Recognition of a SecB strand edge by a minibinder

The binder covers the exposed edge of a β-sheet on the preprotein translocase subunit SecB from an unclassified Balneola. Charged and polar loops lie to one side of this edge, and a largely hydrophobic surface extends to a helix on the other.

Target sequence: MEKKLSFGLDSFKVKSFRFDSTEKTIRKDRINFDIQLNIKSKKGERKCTVFFRIEAKHGKQQPISLGVIETETIYNLIGEIPYNEETDSIQLPNDLIVTFVSIGYSTTRGALLVKAQSTILADAPLPIIDPVKLWEHFKNQKSEKKSG

Starting binder, 73 residues: MYLRLPKKDATANDAREAAYDFLDRKGVIGQLMIFSFPEPLIVVVAYIPESAFHLADDFAREVREDAIRRAAQ

The predicted pose of the binder on its target:
Amino acid sequence: MEKKLSFGLDSFKVKSFRFDSTEKTIRKDRINFDIQLNIKSKKGERKCTVFFRIEAKHGKQQPISLGVIETETIYNLIGEIPYNEETDSIQLPNDLIVTFVSIGYSTTRGALLVKAQSTILADAPLPIIDPVKLWEHFKNQKSEKKSG
Amino acid sequence: MYLRLPKKDATANDAREAAYDFLDRKGVIGQLMIFSFPEPLIVVVAYIPESAFHLADDFAREVREDAIRRAAQ
Repeated sequence: MEKKLSFGLDSFKVKSFRFDSTEKTIRKDRINFDIQLNIKSKKGERKCTVFFRIEAKHGKQQPISLGVIETETIYNLIGEIPYNEETDSIQLPNDLIVTFVSIGYSTTRGALLVKAQSTILADAPLPIIDPVKLWEHFKNQKSEKKSG
Repeated sequence: MYLRLPKKDATANDAREAAYDFLDRKGVIGQLMIFSFPEPLIVVVAYIPESAFHLADDFAREVREDAIRRAAQ
């Protein structure tokens, strides 16, 4: 038996963007990214929101910030929404969460390219990720399975 | 390459230093991404050439140990 749960994209916003110019020589192989990912479901609104805060940094020790983008992707949930009364929260299937993260990341990647198109960050785009592997590593908090 | 690291054990900066030191020791050029989730977890991802994929288990073990060591100092 299948639950019929689907979704639509409600909105995408760039909440903030900053580029930090520097006089230091930038090595592309030392540009790295700190990514904060947060997924929230609003009780009673039938929505899921994916937040990204992505900071581009340069360096290994005491890295300097090259800039930050913050985004919000909001999805409408359509159909029967599983609800956990014990946690008072919406319980989304893992395959939907992976989809939401994938779309949100790819859209953020595109938005960053546009916002940063005249900067060094245009030459160091966010990589294409494997959202299934990423989410698997997040889910396995108590024990580990390695993939390579 | 992927590595899970509890936030209580090390910071993103500890993980970044350890990951770059690993890549430097192996002569591998890679791109680092450090994901932080609302749960107390960091996932470090290094995007590397396919010729270096065999290092994935060593990466996870050695970088985790190094990051924890750095945090204890």

All structures and binding changes here are computed rather than measured, and reflect how a predictive model rates each variant's interface.

The binder's second strand pairs its backbone with target F33, I35 and L37, while its first helix lies against target R30, N32, D34 and K60. Each variant is made from, and compared with, the best design so far, called the reference.

The first variant is L32->V/I42->V/Y47->K. Binder L32 pairs with the backbone of target F33, I42 in the third strand has no stable partner, and loop residue Y47 rests on target P127. Where these mutations are made, predicted affinity climbs, and the variant becomes the reference. V32 and K47 keep the old contacts, while V42 meets target L134, H137 and F138, and binder Y2 gains a hydrogen bond to the backbone of target D130. Better packing on the target helix may be responsible, though no mutation is tested alone.

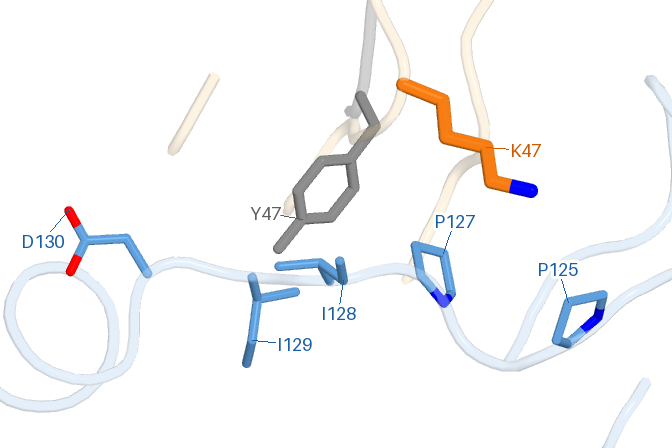
Y47->K beside target P127 and I128, with the old side chain gray, the new one orange and target residues blue. Throughout, dashed lines are the polar contacts of just the one model drawn; the discussion ignores those that don't recur across predictions.

R4->M/R16->M/F35->M changes both sides of the interface. R4, in the first strand, contacts target H137; helical R16 bonds to target N32 and D34; and F35, in the pairing strand, sits among target I35, Y105, I129, L134 and F138. Here the mutations sharply lower predicted binding. The binder can no longer be placed reliably, so contacts offer no explanation, although losing a salt bridge and an aromatic anchor together is plausibly costly.

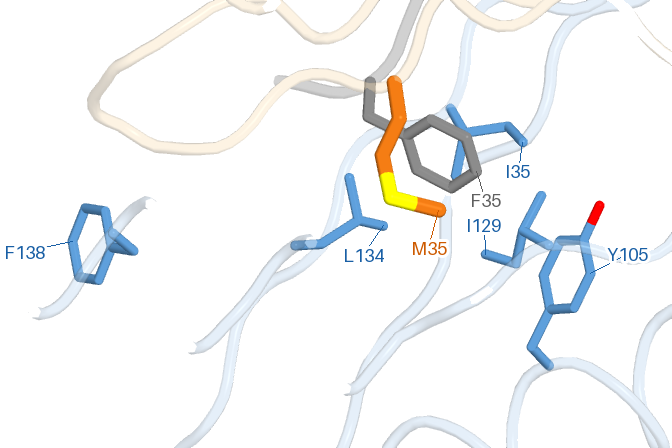
F35->M among target I35, Y105, I129, L134 and F138.

E17->R/Y20->H alters the first helix, where E17 touches target K60 and Q61, and Y20 lies against target R30 and K60 while hydrogen bonding to N32. Of the two designs, the reference is by far the better predicted binder. R17 bonds to the backbone of target Q61, but H20 retains only K60, and binder D21 and D24 lose salt bridges to target K60 and R30. A smaller ring and added positive charge probably suit this basic patch poorly.

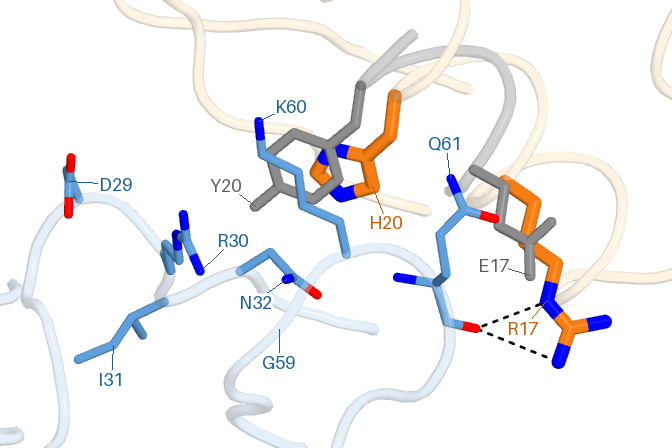
E17->R/Y20->H near target R30, N32, K60 and Q61.

In E17->D/V32->A/F35->V, each side chain shrinks: E17 beside target K60 and Q61, V32 opposite target F33, and F35 in the hydrophobic cluster. Within the binder, these changes greatly decrease computed affinity. D17 reaches only target Q61, A32 loses its backbone pairing, and V35 touches target I35, L37 and L134 but no longer Y105, I129 or F138. Looser pairing and thinner packing may both contribute.

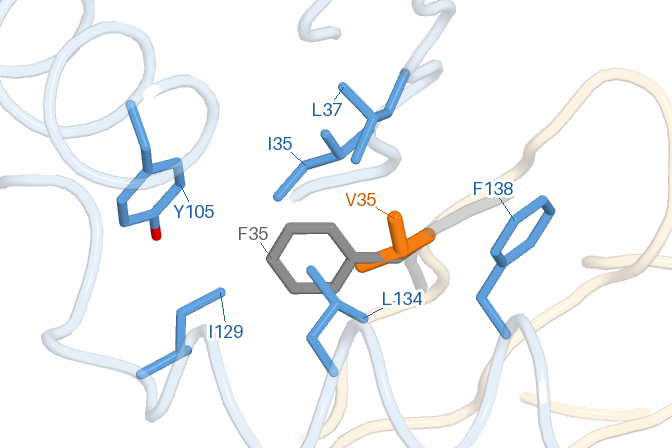
F35->V with target I35, L37, Y105, I129, L134 and F138.

V32->L/P40->F restores leucine opposite target F33 and replaces a third-strand proline that touches target F138. With these mutations, the modelled binder appears to bind more tightly, and both are carried forward. L32 adds packing against target N32, F40 spreads over target H137, F138 and Q141, and binder Q31 bonds to the backbone of target I31. The larger side chains may together outweigh the losses, which include the backbone bond from binder S36 to target L37.

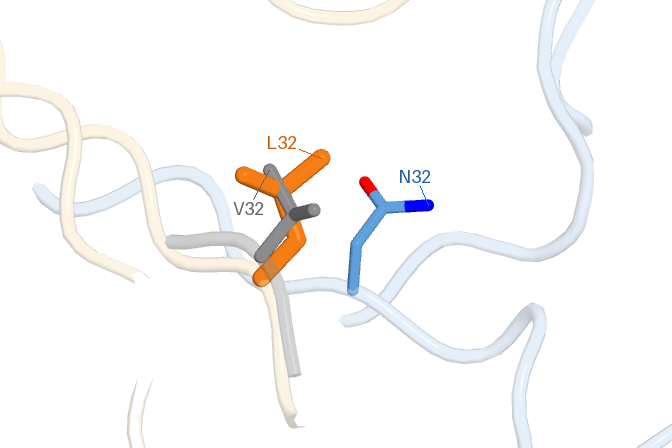
V32->L beside target N32.

A46->S adds a hydroxyl to a third-strand alanine resting on target P127. Where this mutation is made, predicted affinity is essentially preserved, and the reference stands. Serine only grazes the proline, suggesting that close packing at this position contributes little.

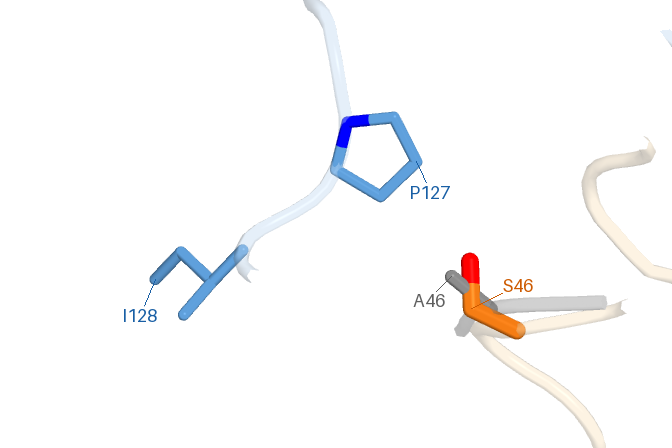
A46->S beside target P127 and I128.

Q31->M/F40->W replaces Q31, which bonds to the backbone of target I31 and touches F33 and P127, and enlarges F40 on the target helix. Here the mutations keep computed binding steady and are not retained. M31 gives up the hydrogen bond but adds target A124, while W40 touches only target Q141. Either both positions are tolerant or their effects cancel.

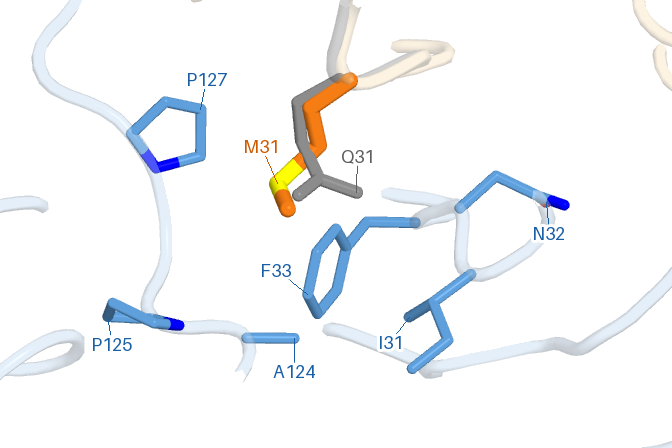
Q31->M among target I31, F33, A124 and P127.

D21->W/D24->L/L32->Y replaces the helix aspartates that form salt bridges with target K60 and R30, along with the leucine against target N32. Between this variant and the reference, the prediction strongly favors the reference. No dependable bound arrangement emerges. Lost charge complementarity is a reasonable suspect, as is crowding by the new rings.

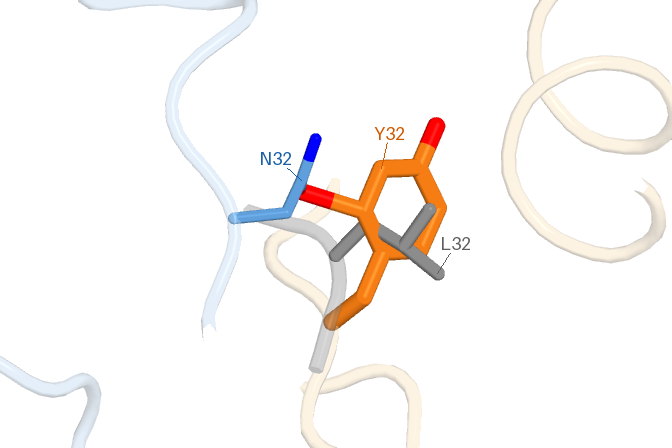
L32->Y beside target N32.

A12->K/K47->N/I68->A combines two helix positions lacking steady target contacts with K47, which lies on target P127. These changes do not appreciably alter the binder's predicted affinity, so the reference is kept. K12 forms a salt bridge with target D34, N47 largely withdraws from P127, and A68 stays out of contact. A gain and a loss could be offsetting each other.

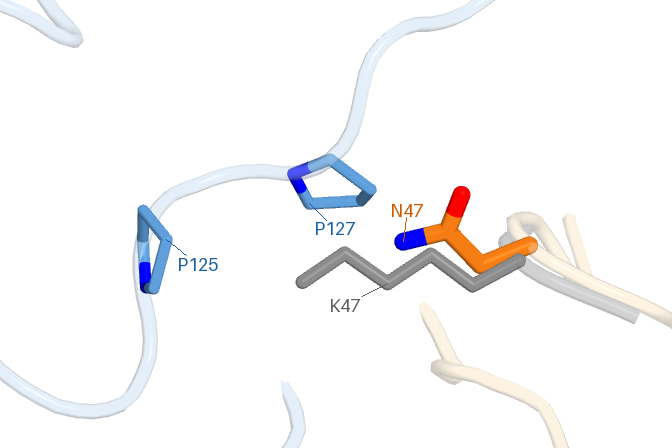
K47->N near target P125 and P127.

A12->K then appears alone, replacing a first-helix alanine with no regular partner. With this mutation, the binder is expected to bind about as tightly, and the lysine is not carried forward. It touches target D34, this time without a salt bridge. Exposed charge pairs compete with water, which may explain why reaching this aspartate brings no clear benefit.

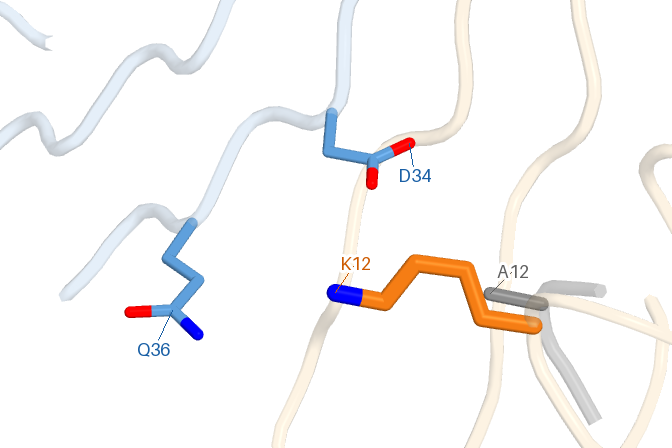
A12->K near target D34 and Q36.

Y20->H/I34->W/F40->E spans the site. Y20 engages target R30, N32 and K60, I34 pairs with the backbone of target F33 and I35, and F40 covers target H137, F138 and Q141. Where these mutations are made, predicted affinity falls steeply. The complex is too uncertain for its contacts to be read. Histidine at position 20 is again a suspect, but bulk in the pairing strand or charge near target F138 could also be to blame.

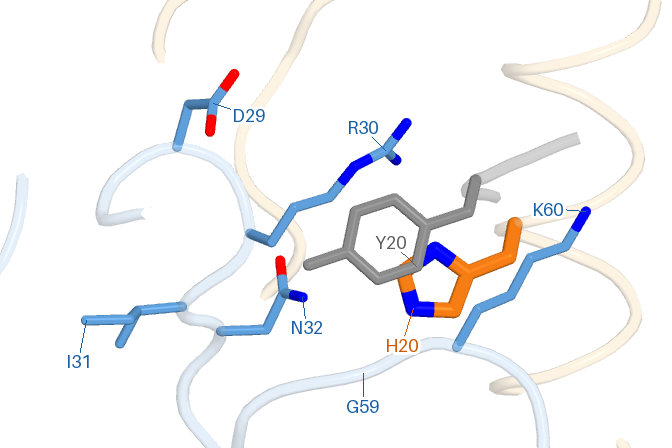
Y20->H among target R30, N32 and K60.

K47->E reverses the charge of the loop residue on target P127. Here the mutation raises predicted binding, and the variant becomes the reference. E47 keeps the proline contact and adds a hydrogen bond to the backbone of target I128. A carboxylate can accept a bond from a backbone amide, as lysine cannot, and this is the likely source of the gain. The asparagine tried earlier may be too short to do the same.

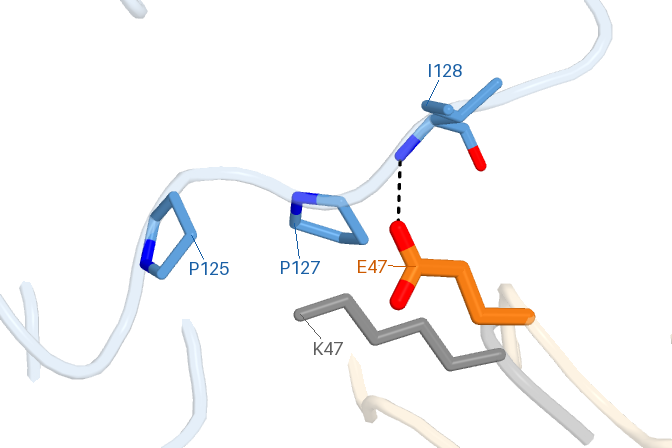
K47->E beside target P125, P127 and I128.

S36->T adds a methyl group to a strand residue paired with target I35. Of the reference and this variant, neither is the clearly better predicted binder, so serine stays. The pairing persists, and binder V42 picks up contact with target F138. Because position 36 acts through its backbone, a conservative side-chain change probably matters little.

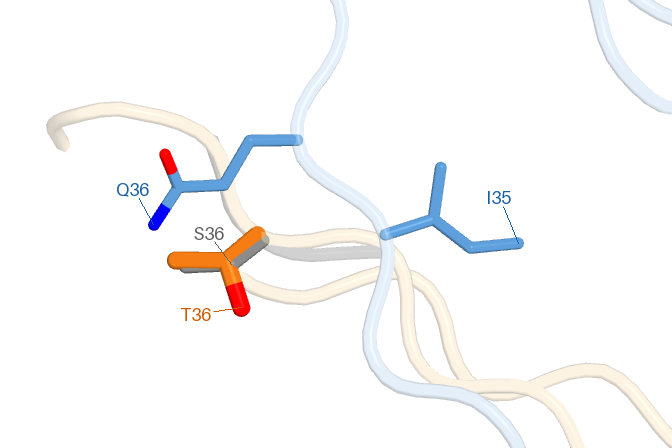
S36->T beside target I35 and Q36.

E17->Q/L32->R/F35->W alters E17 beside target K60 and Q61, L32 on target N32, and F35, which now touches target I35 and L134. Within the binder, the combination markedly decreases modelled affinity. Yet Q17 keeps its partners, R32 bonds to the backbone of target D29 and I31, and W35 additionally reaches target L37, F52, Y105 and I129. These contacts do not explain the decline. Strain around the indole, or positive charge near target R30, might be involved.

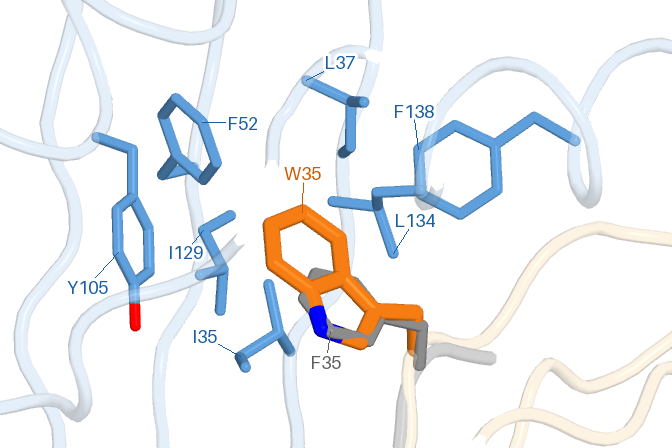
F35->W among target I35, L37, F52, Y105, I129 and L134.

M33->A/F37->I trims the pairing strand, where M33 touches target I35, Y105, P127 and I129, and F37 touches target L37 and F138. With these mutations, the modelled binder appears to bind about as tightly, and the reference is unchanged. A33 makes only glancing contacts and I37 keeps just target F138. Binder F35, however, gains target I129 and F138, perhaps compensating for its smaller neighbors.

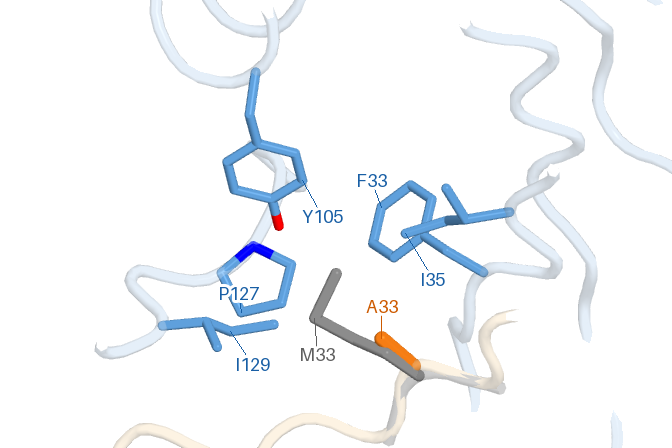
M33->A among target F33, I35, Y105, P127 and I129.

Y20->S/L32->T puts small hydroxyl-bearing side chains in place of two residues that cover target N32, with Y20 also engaging target R30 and K60. Where these mutations are made, computed affinity drops far below that of the reference. S20 touches only target K60, T32 keeps only its backbone pairing, and the salt bridges from binder D21 to K60 and D24 to R30 disappear as D24 switches to K60. The resemblance to E17->R/Y20->H suggests that tyrosine helps organize this polar patch.

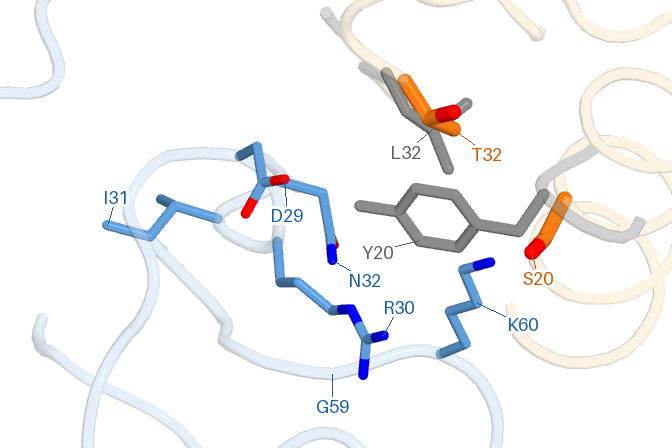
Y20->S/L32->T near target R30, N32 and K60.

R4->Y/N13->R/F35->Q changes R4, which skims the target helix, N13, which brushes target P63, and F35, seated on target I35 and L134. Here the mutations greatly lower predicted binding. Y4 and R13 remain marginal, Q35 keeps only target I35, and binder Y2 loses its contacts with target D130 and L134. A polar amide in the hydrophobic cluster is a likely cause, though its effect is not isolated.

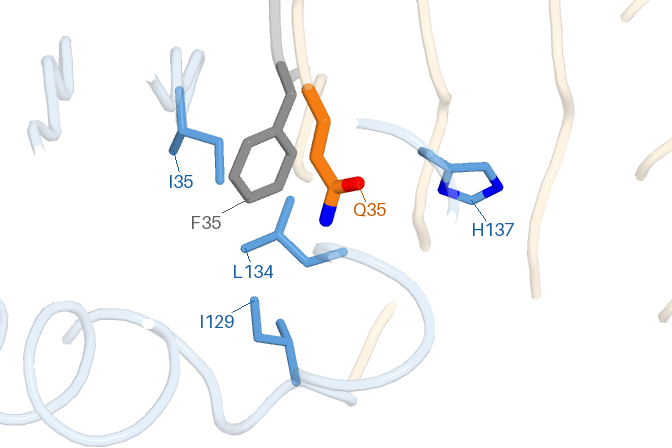
F35->Q among target I35, I129, L134 and H137.

The best design overall is the reference established by K47->E. It differs from the start by P40->F/I42->V/Y47->E, has a confidently modelled interface, and is predicted to bind far better.

Final binder: MYLRLPKKDATANDAREAAYDFLDRKGVIGQLMIFSFPEFLVVVVAEIPESAFHLADDFAREVREDAIRRAAQ

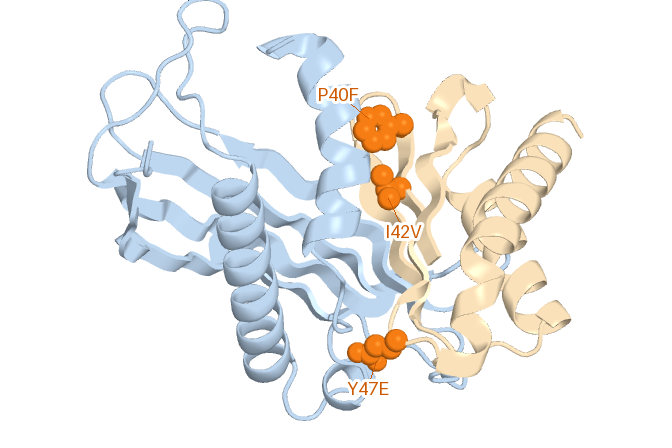
The whole final complex, with the target pale blue, the binder pale orange and side chains that differ from the start as orange spheres.

Against this target, the predictions favor a strand, binder positions 32 to 36, that pairs with the backbone of target F33 and I35 and is supported on both sides. On the hydrophobic side they favor phenylalanine at binder position 35. Every variant with a smaller, larger, more flexible or polar residue there fares much worse, although each carries other mutations. Nonpolar F40 and V42, each introduced in an improved combination, join binder Y2 against the target helix. On the polar side, the favored arrangement is binder Y20 and L32 over target N32, R16 against target D34, and acidic D21 and D24 facing target K60 and R30.

The clearest single preference is for glutamate at binder position 47, within hydrogen-bonding reach of the backbone of target I128. Binder positions 12, 31, 33, 36, 37 and 46 tolerate the mutations tried. The predictions disfavor combinations that shrink Y20, replace F35, crowd the pairing strand or make the surface facing the target's basic loops less acidic, even when new contacts appear.